Interviewer: What is the starting design, and how does it sit on its target, a DUF3969 domain-containing protein from Cystobacterineae?

The target's sequence is: MNGQLPKSSGPQKELSLRATGADDAQLLITIASLGMCRALSKGQLSPDYACQRLFGPALLTRLSQMNACPALLHAIHMATELEDVADLIPDKLASAIEDIEAELLKALATLAANKPDGEKWLVRTQ

The 63-residue minibinder starts as: MNYRELERRLREIIKSPERRRKLEEISRRFRRRAALLSPEHRRVLEKFYRKLLRAFMEEVLAD

A model of the two together, with the target as the first chain:
Amino acid sequence: MNGQLPKSSGPQKELSLRATGADDAQLLITIASLGMCRALSKGQLSPDYACQRLFGPALLTRLSQMNACPALLHAIHMATELEDVADLIPDKLASAIEDIEAELLKALATLAANKPDGEKWLVRTQ
Amino acid sequence: MNYRELERRLREIIKSPERRRKLEEISRRFRRRAALLSPEHRRVLEKFYRKLLRAFMEEVLAD
């Protein structure tokens, strides 16, 4: 019993999200990616940050391993280059983000039709 | 045209040191990403990279 401490059974400063199954994982990633695109469009986060924190080849590899839908894979492929778009052709950055959002919304429409009913994404530590 | 030839042509026409530095950084990032991907996904990454390099070449040639 660790009532005096904020968190006694695991890392105090960690938040973990878990999706079980390919459809659930794709849904979670699609929603997170849409949020990132919104932050990028509002200038609240940089393309470099987004590529460092989310839109990288490790994500592509994981999504490929779970046979993610083509729209999601296409969106993430485009997203991995956002820092390069910003560096080389900044005038096209806004339209690149919009194209990524459009693909993510196509993925979401497909995934919502199969919306998995399951556990909360938030993992609680004991 | 493959991306290596696009890179070579860009190196020949870029006059700005800043643009040249950015090209080399982008080239390095592409190779790093490609090394982490399966052959199937590497091909897709190469397709997008060629599109990026072509768009950049249009910018360089415009001024």
């Amino acid at each position: 019993m660790n009532g005096q401490l904020p968190k006694s059974s695991g890392p105090q400063k960690e938040l973990s999200l878990r999706a079980t199954g390919a459809d659930d994982a794709q849904l979670l990633i699609t929603i997170a990616s849409l949020g990132m695109c919104r932050a990028l469009s509002k200038g609240q986060l940089s393309p470099d940050y987004a590529c460092q924190r989310l839109f990288g080849p490790a994500l592509l590899t994981r999504l490929s391993q779970m046979n993610a839908c083509p729209a999601l894979l296409h969106a993430i492929h485009m997203a991995t280059e956002l820092e390069d778009v910003a560096d080389l052709i900044p005038d096209k950055l806004a339209s690149a983000i919009e194209d990524i959002e459009a693909e993510l919304l196509k993925a979401l429409a497909t995934l919502a039709a199969n919306k998995p009913d399951g556990e909360k994404w938030l993992v609680r530590t004991q | 045209m493959n991306y290596r030839e696009l890179e070579r042509r860009l190196r020949e026409i870029i006059k700005s040191p800043e643009r040249r530095r950015k090209l080399e950084e982008i080239s390095r990032r592409f190779r790093r990403r490609a090394a982490l991907l399966s052959p199937e996904h590497r091909r897709v990454l190469e397709k997008f990279y060629r599109k990026l390099l072509r768009a950049f070449m249009e910018e360089v040639l415009a001024d």

Designer: Every structure here is modelled, and every effect on binding comes from a calculation on the interface rather than an experiment. The binder's second helix presents K22, R29 and R33 to an acidic stretch of the target, E83, D84 and D87. Its third helix runs from H41, beside target S64, to L52 and F56, which rest on the hydrophobic target residues L88 and I89. Each step edits the best binder so far, called the parent, and is compared with it.

Interviewer: Take H41N. That histidine hydrogen-bonds to target S64 and lies against S64 and L73. What happens?

Designer: The edit is computed to be strongly favorable, and this variant becomes the parent. Asparagine keeps the bond to S64 and rests on target H77 instead of L73, while binder R33 loses a hydrogen bond to the backbone of target T80. A smaller polar group probably fits this space more easily.

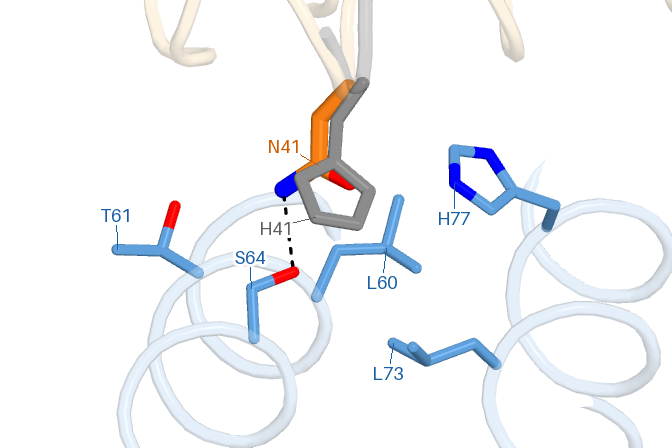
H41N is shown with the old side chain in gray, the new one in orange, and target residues including S64, L73 and H77 in blue. Each close-up shows one of several predicted models, with close polar atoms joined by dashes; a bond that most other predictions lack is treated as absent in the text.

Interviewer: In the binder's loop, L37 touches target P57 and L60. How does L37M fare?

Designer: It is computed to be unfavorable, so leucine stays. Methionine touches the same residues, and the contacts alone don't explain the difference.

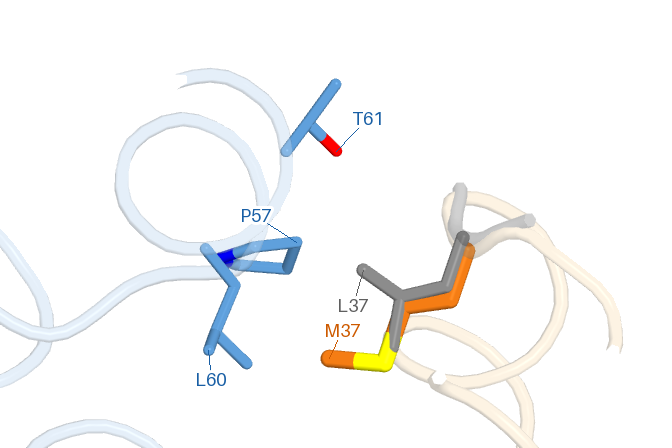
L37M is shown beside target P57, L60 and T61.

Interviewer: What about L52H? In the parent, that leucine nestles among target E81, D84, V85, L88 and I89.

Designer: That is computed to be strongly unfavorable. Histidine retains only E81 and V85. Binder K22 also stops resting against target D87, and binder Y49 loses its backbone hydrogen bond to target E81. A polar ring likely suits this largely hydrophobic patch poorly.

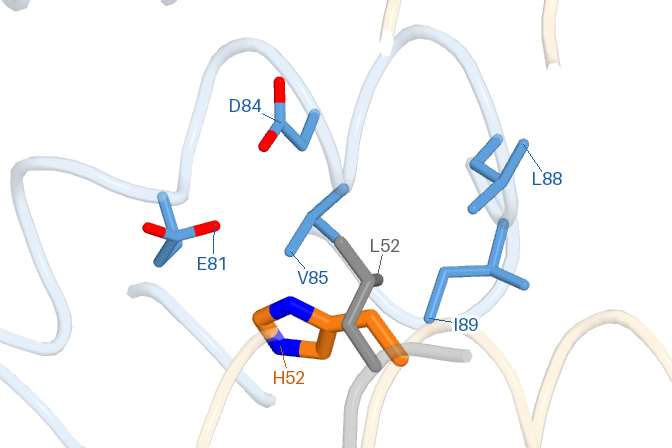
L52H appears among target E81, D84, V85, L88 and I89.

Interviewer: Binder E59 touches target I89 and sits near the negative charge of D91. What does E59L do?

Designer: Its computed effect is neutral, and the parent stands. Leucine keeps the I89 contact and removes the like-charge pairing, which suggests that any repulsion there costs little.

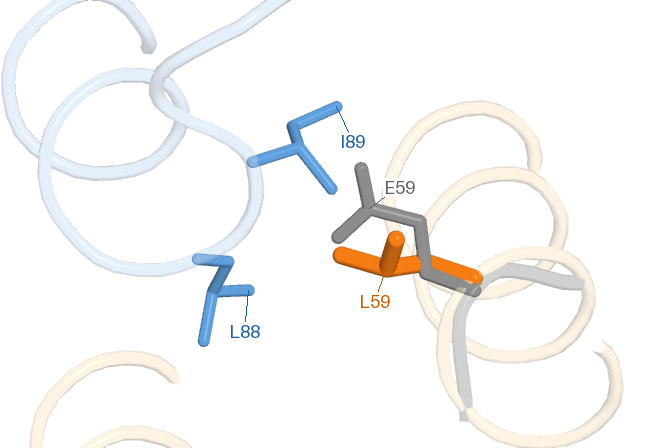
E59L is drawn with target L88 and I89.

Interviewer: And L36D, where the second helix's leucine leans on target P57?

Designer: This is also computed to be neutral and isn't kept. Aspartate gives up P57 and only grazes target T61, so the leucine's contact seems dispensable.

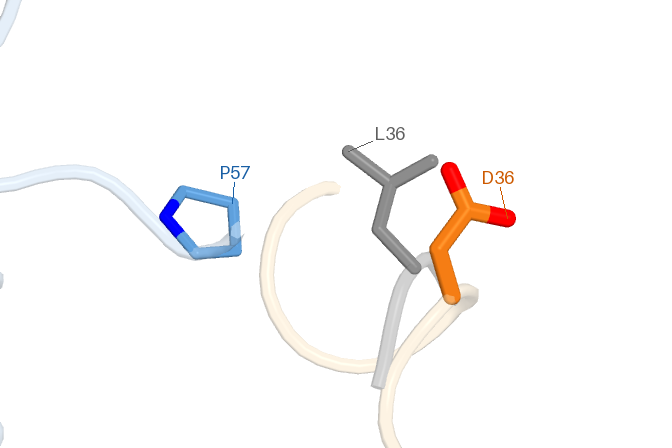
L36D is shown near target P57.

Interviewer: Binder R29 lies against target E83 and forms salt bridges with E83, D84 and D87. What comes of R29Y?

Designer: The step is computed to be strongly unfavorable. The variant has no reliable predicted placement, so I can't describe new contacts. Tyrosine presumably cannot replace a positive charge shared among neighboring carboxylates.

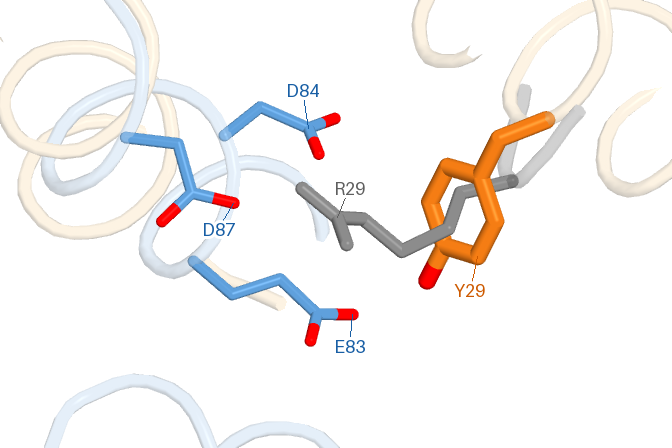
R29Y is laid onto the parent's pose beside target E83, D84 and D87.

Interviewer: What about N41Y, replacing the asparagine that bonds to target S64 and touches H77?

Designer: Tyrosine there is computed to be strongly unfavorable, and the binder's position becomes uncertain. With asparagine ahead of both histidine and tyrosine, limited room is a plausible explanation.

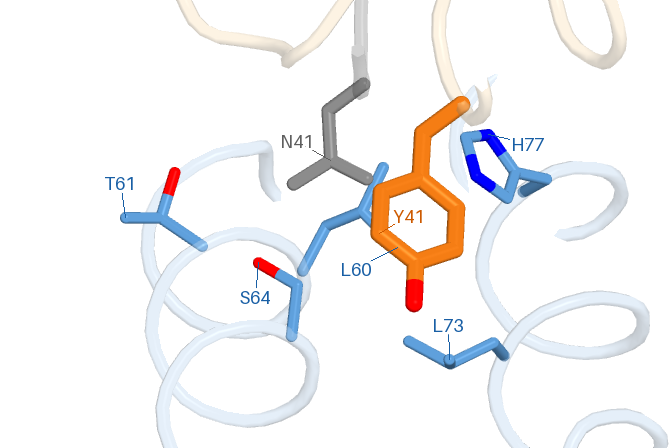
N41Y appears with target residues including S64, L73 and H77.

Interviewer: On the third helix, A55 just brushes target I89. How does A55L compare?

Designer: It is computed to be neutral, so alanine remains. Leucine makes fuller contact with I89, but that apparently brings no net benefit.

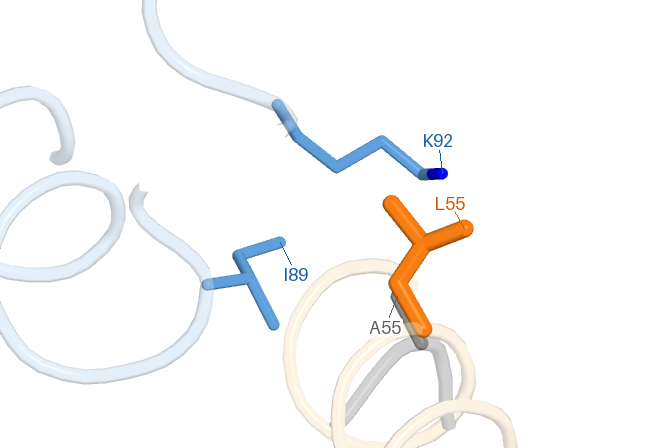
A55L is drawn beside target I89 and K92.

Interviewer: What happens with R29H, at the arginine that bridges target E83, D84 and D87?

Designer: It is computed to be strongly unfavorable, with no dependable model of the complex. Histidine is shorter and mostly uncharged at neutral pH, so, like tyrosine, it probably cannot sustain those salt bridges.

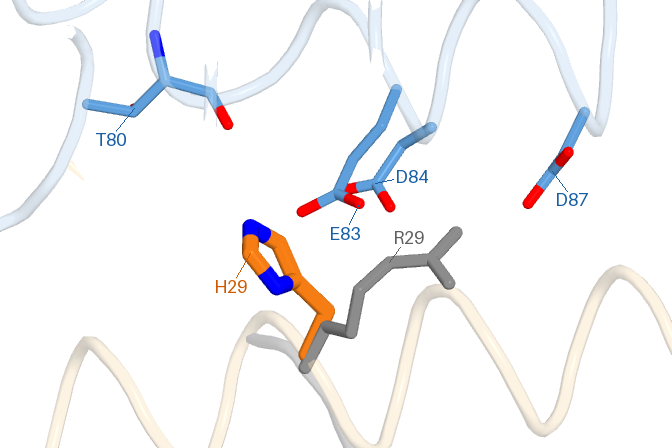
R29H is overlaid on the parent's pose with target T80, E83, D84 and D87.

Interviewer: A helical turn along, R33 touches target P57 and forms salt bridges with E83 and D84. What of R33T?

Designer: That edit is computed to be unfavorable. Threonine still meets P57, but the salt bridges are gone, which is the likely cost.

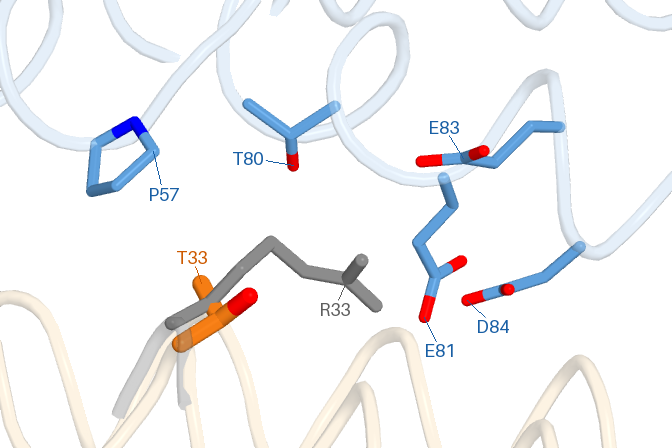
R33T is shown with target residues including P57, E83 and D84.

Interviewer: Binder K22 rests on target D87 and hydrogen-bonds to its backbone. How does K22E come out?

Designer: Reversing the charge is computed to be strongly unfavorable, and the prediction doesn't settle on a pose. Glutamate's side chain cannot donate that hydrogen bond, and it may be repelled by D87, which already has binder E25 nearby.

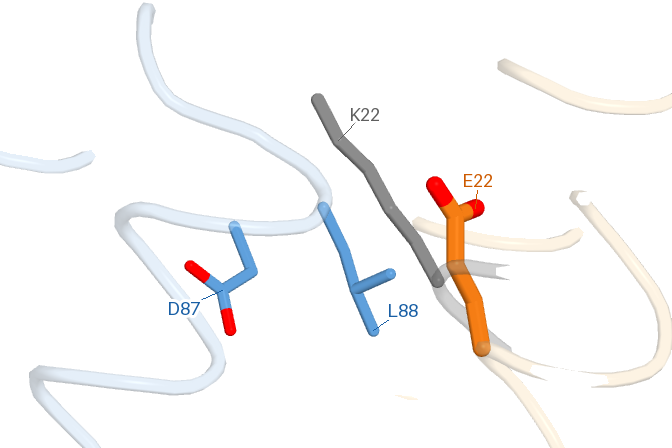
K22E appears beside target D87 and L88.

Interviewer: And I26D? That second-helix isoleucine sits against target D84 and L88.

Designer: Aspartate is computed to be strongly unfavorable, again leaving the placement unclear. The edit probably both removes hydrophobic contact with L88 and forces a negative charge against the acidic stretch.

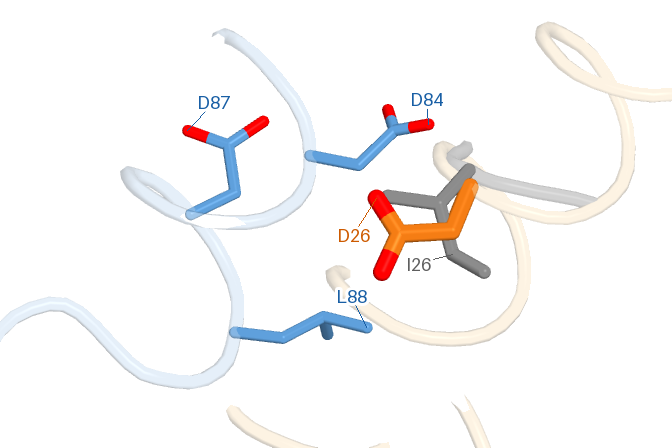
I26D is laid onto the parent's pose near target D84, D87 and L88.

Interviewer: What does A55W do to the alanine that skims target I89?

Designer: It is computed to be strongly unfavorable. Tryptophan reaches target I89 and K92, while binder K22 no longer lies against target D87. Since leucine is tolerated, the bulkier ring may be nudging the binder out of position.

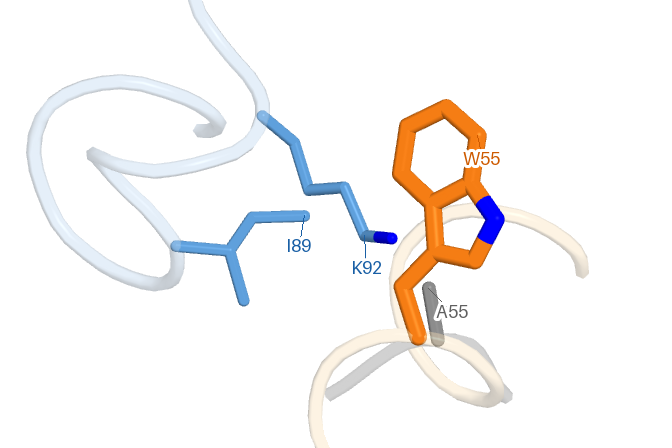
A55W is drawn with target I89 and K92.

Interviewer: How about R33F, at the arginine that meets target P57 and pairs with E83 and D84?

Designer: The computed effect is strongly unfavorable. Phenylalanine spreads over target G56, P57, L60 and T80 but forms no salt bridges. Threonine loses the charge too and suffers less, so accommodating the ring may carry an extra cost.

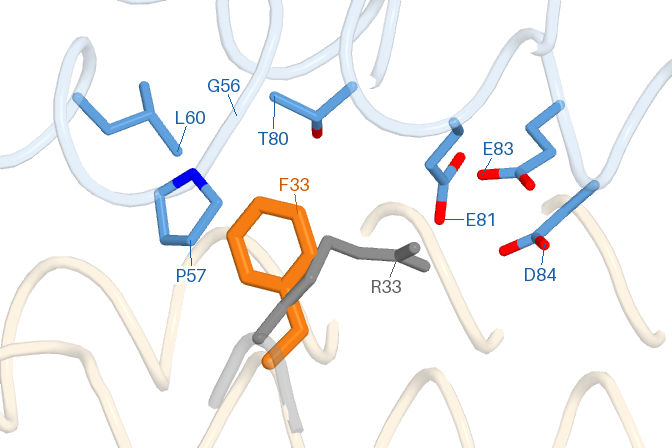
R33F appears among target residues including G56, P57, L60 and T80.

Interviewer: On the third helix, F48 lies across target H74, H77 and M78. What happens with F48L?

Designer: This step is computed to be favorable, making H41N+F48L the parent. Leucine keeps H77 and M78 and lets go of H74, while binder L52 loses contact with target E81 and D84. Those losses don't explain the gain, though a smaller hydrophobic group might seat more comfortably.

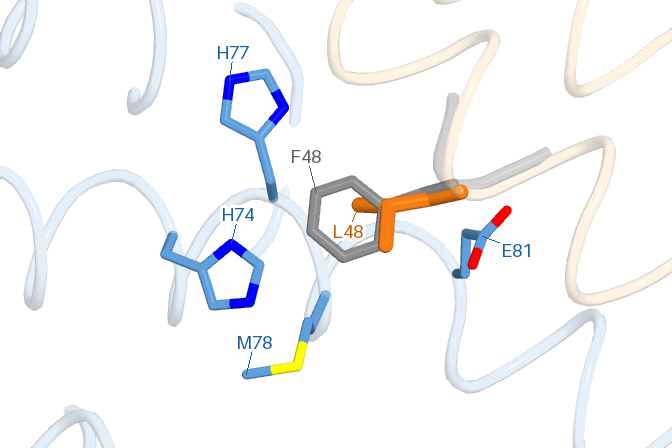
F48L is shown with target H74, H77, M78 and E81.

Interviewer: In this parent, R33 has a salt bridge to target D84. What about R33M?

Designer: Methionine is computed to be strongly unfavorable, and no trustworthy pose emerges. It is long and flexible but uncharged. Together with threonine and phenylalanine, it points to charge as what this position needs.

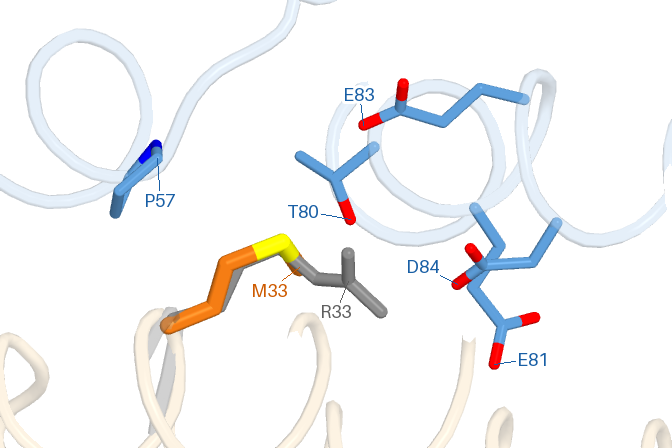
R33M is overlaid on the parent's pose with target residues including P57, E83 and D84.

Interviewer: Also on the third helix, L45 makes only glancing contact with target H77, T80 and E81. How does L45A fare?

Designer: It is computed to be favorable and joins the parent. Alanine lightly touches H77 and E81, and no new contact accounts for the result. Trimming the side chain may ease crowding between the helices.

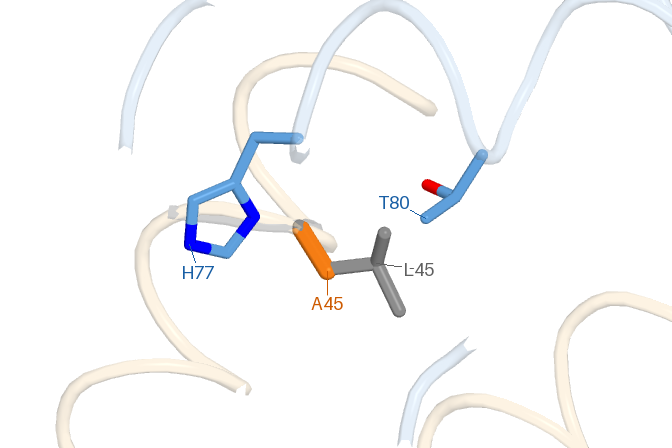
L45A is drawn beside target H77 and T80.

Interviewer: And E59D, at the glutamate resting on target I89 near D91?

Designer: The edit is computed to be neutral, so glutamate stays. Aspartate still touches I89 and is no longer close to D91. As with leucine, relieving that charge pairing seems to matter little.

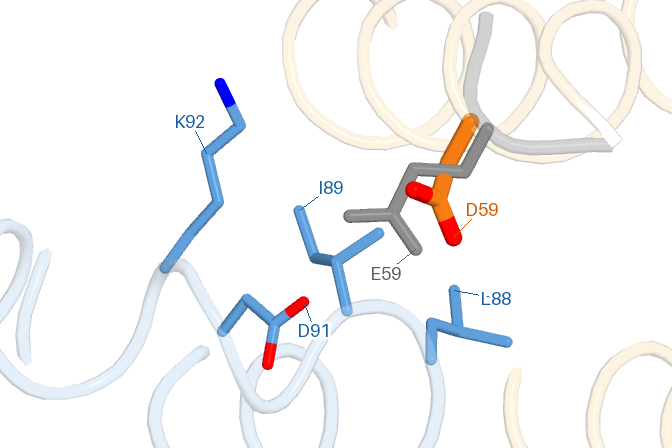
E59D appears with target L88, I89, D91 and K92.

Interviewer: Which design comes out best overall?

Designer: H41N+L45A+F48L, which is computed to be strongly favorable relative to the start and has a confidently predicted interface. In it, binder N41 hydrogen-bonds to both target S64 and H77.

Its sequence is: MNYRELERRLREIIKSPERRRKLEEISRRFRRRAALLSPENRRVAEKLYRKLLRAFMEEVLAD

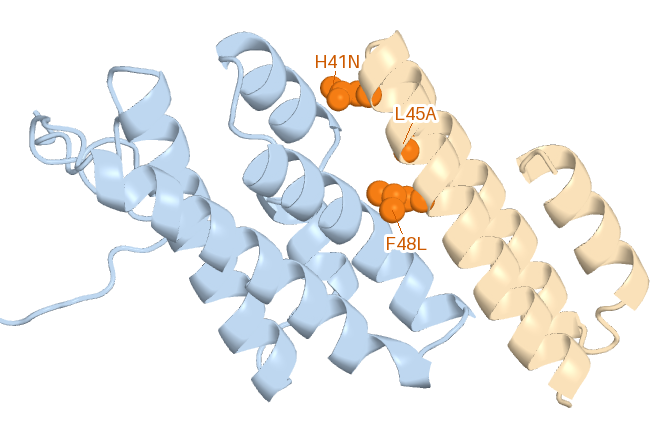
The whole final complex is shown with the target in pale blue, the binder in pale orange, and the side chains of H41N+L45A+F48L as orange spheres.

Interviewer: So what does this target want from a binder?

Designer: The predictions favor positive side chains facing target E83, D84 and D87, with arginine at binder positions 29 and 33 and lysine at 22. Alongside them, they favor hydrophobic residues: binder I26 against target L88, L52 against V85, L88 and I89, and leucine over methionine at 37, against P57 and L60. Binder V44, Y49 and F56 also make contacts, though no edit tests them.

Around target H77, the predictions favor modest size, with asparagine at binder position 41, alanine at 45 and leucine at 48. Positions 36 and 59 tolerate the replacements tried, and 55 accepts alanine or leucine. The models argue against removing either arginine, placing acids at 22 or 26, putting histidine at 52, or adding large rings at 41 or 55. Touching more of the target does not by itself improve predicted binding.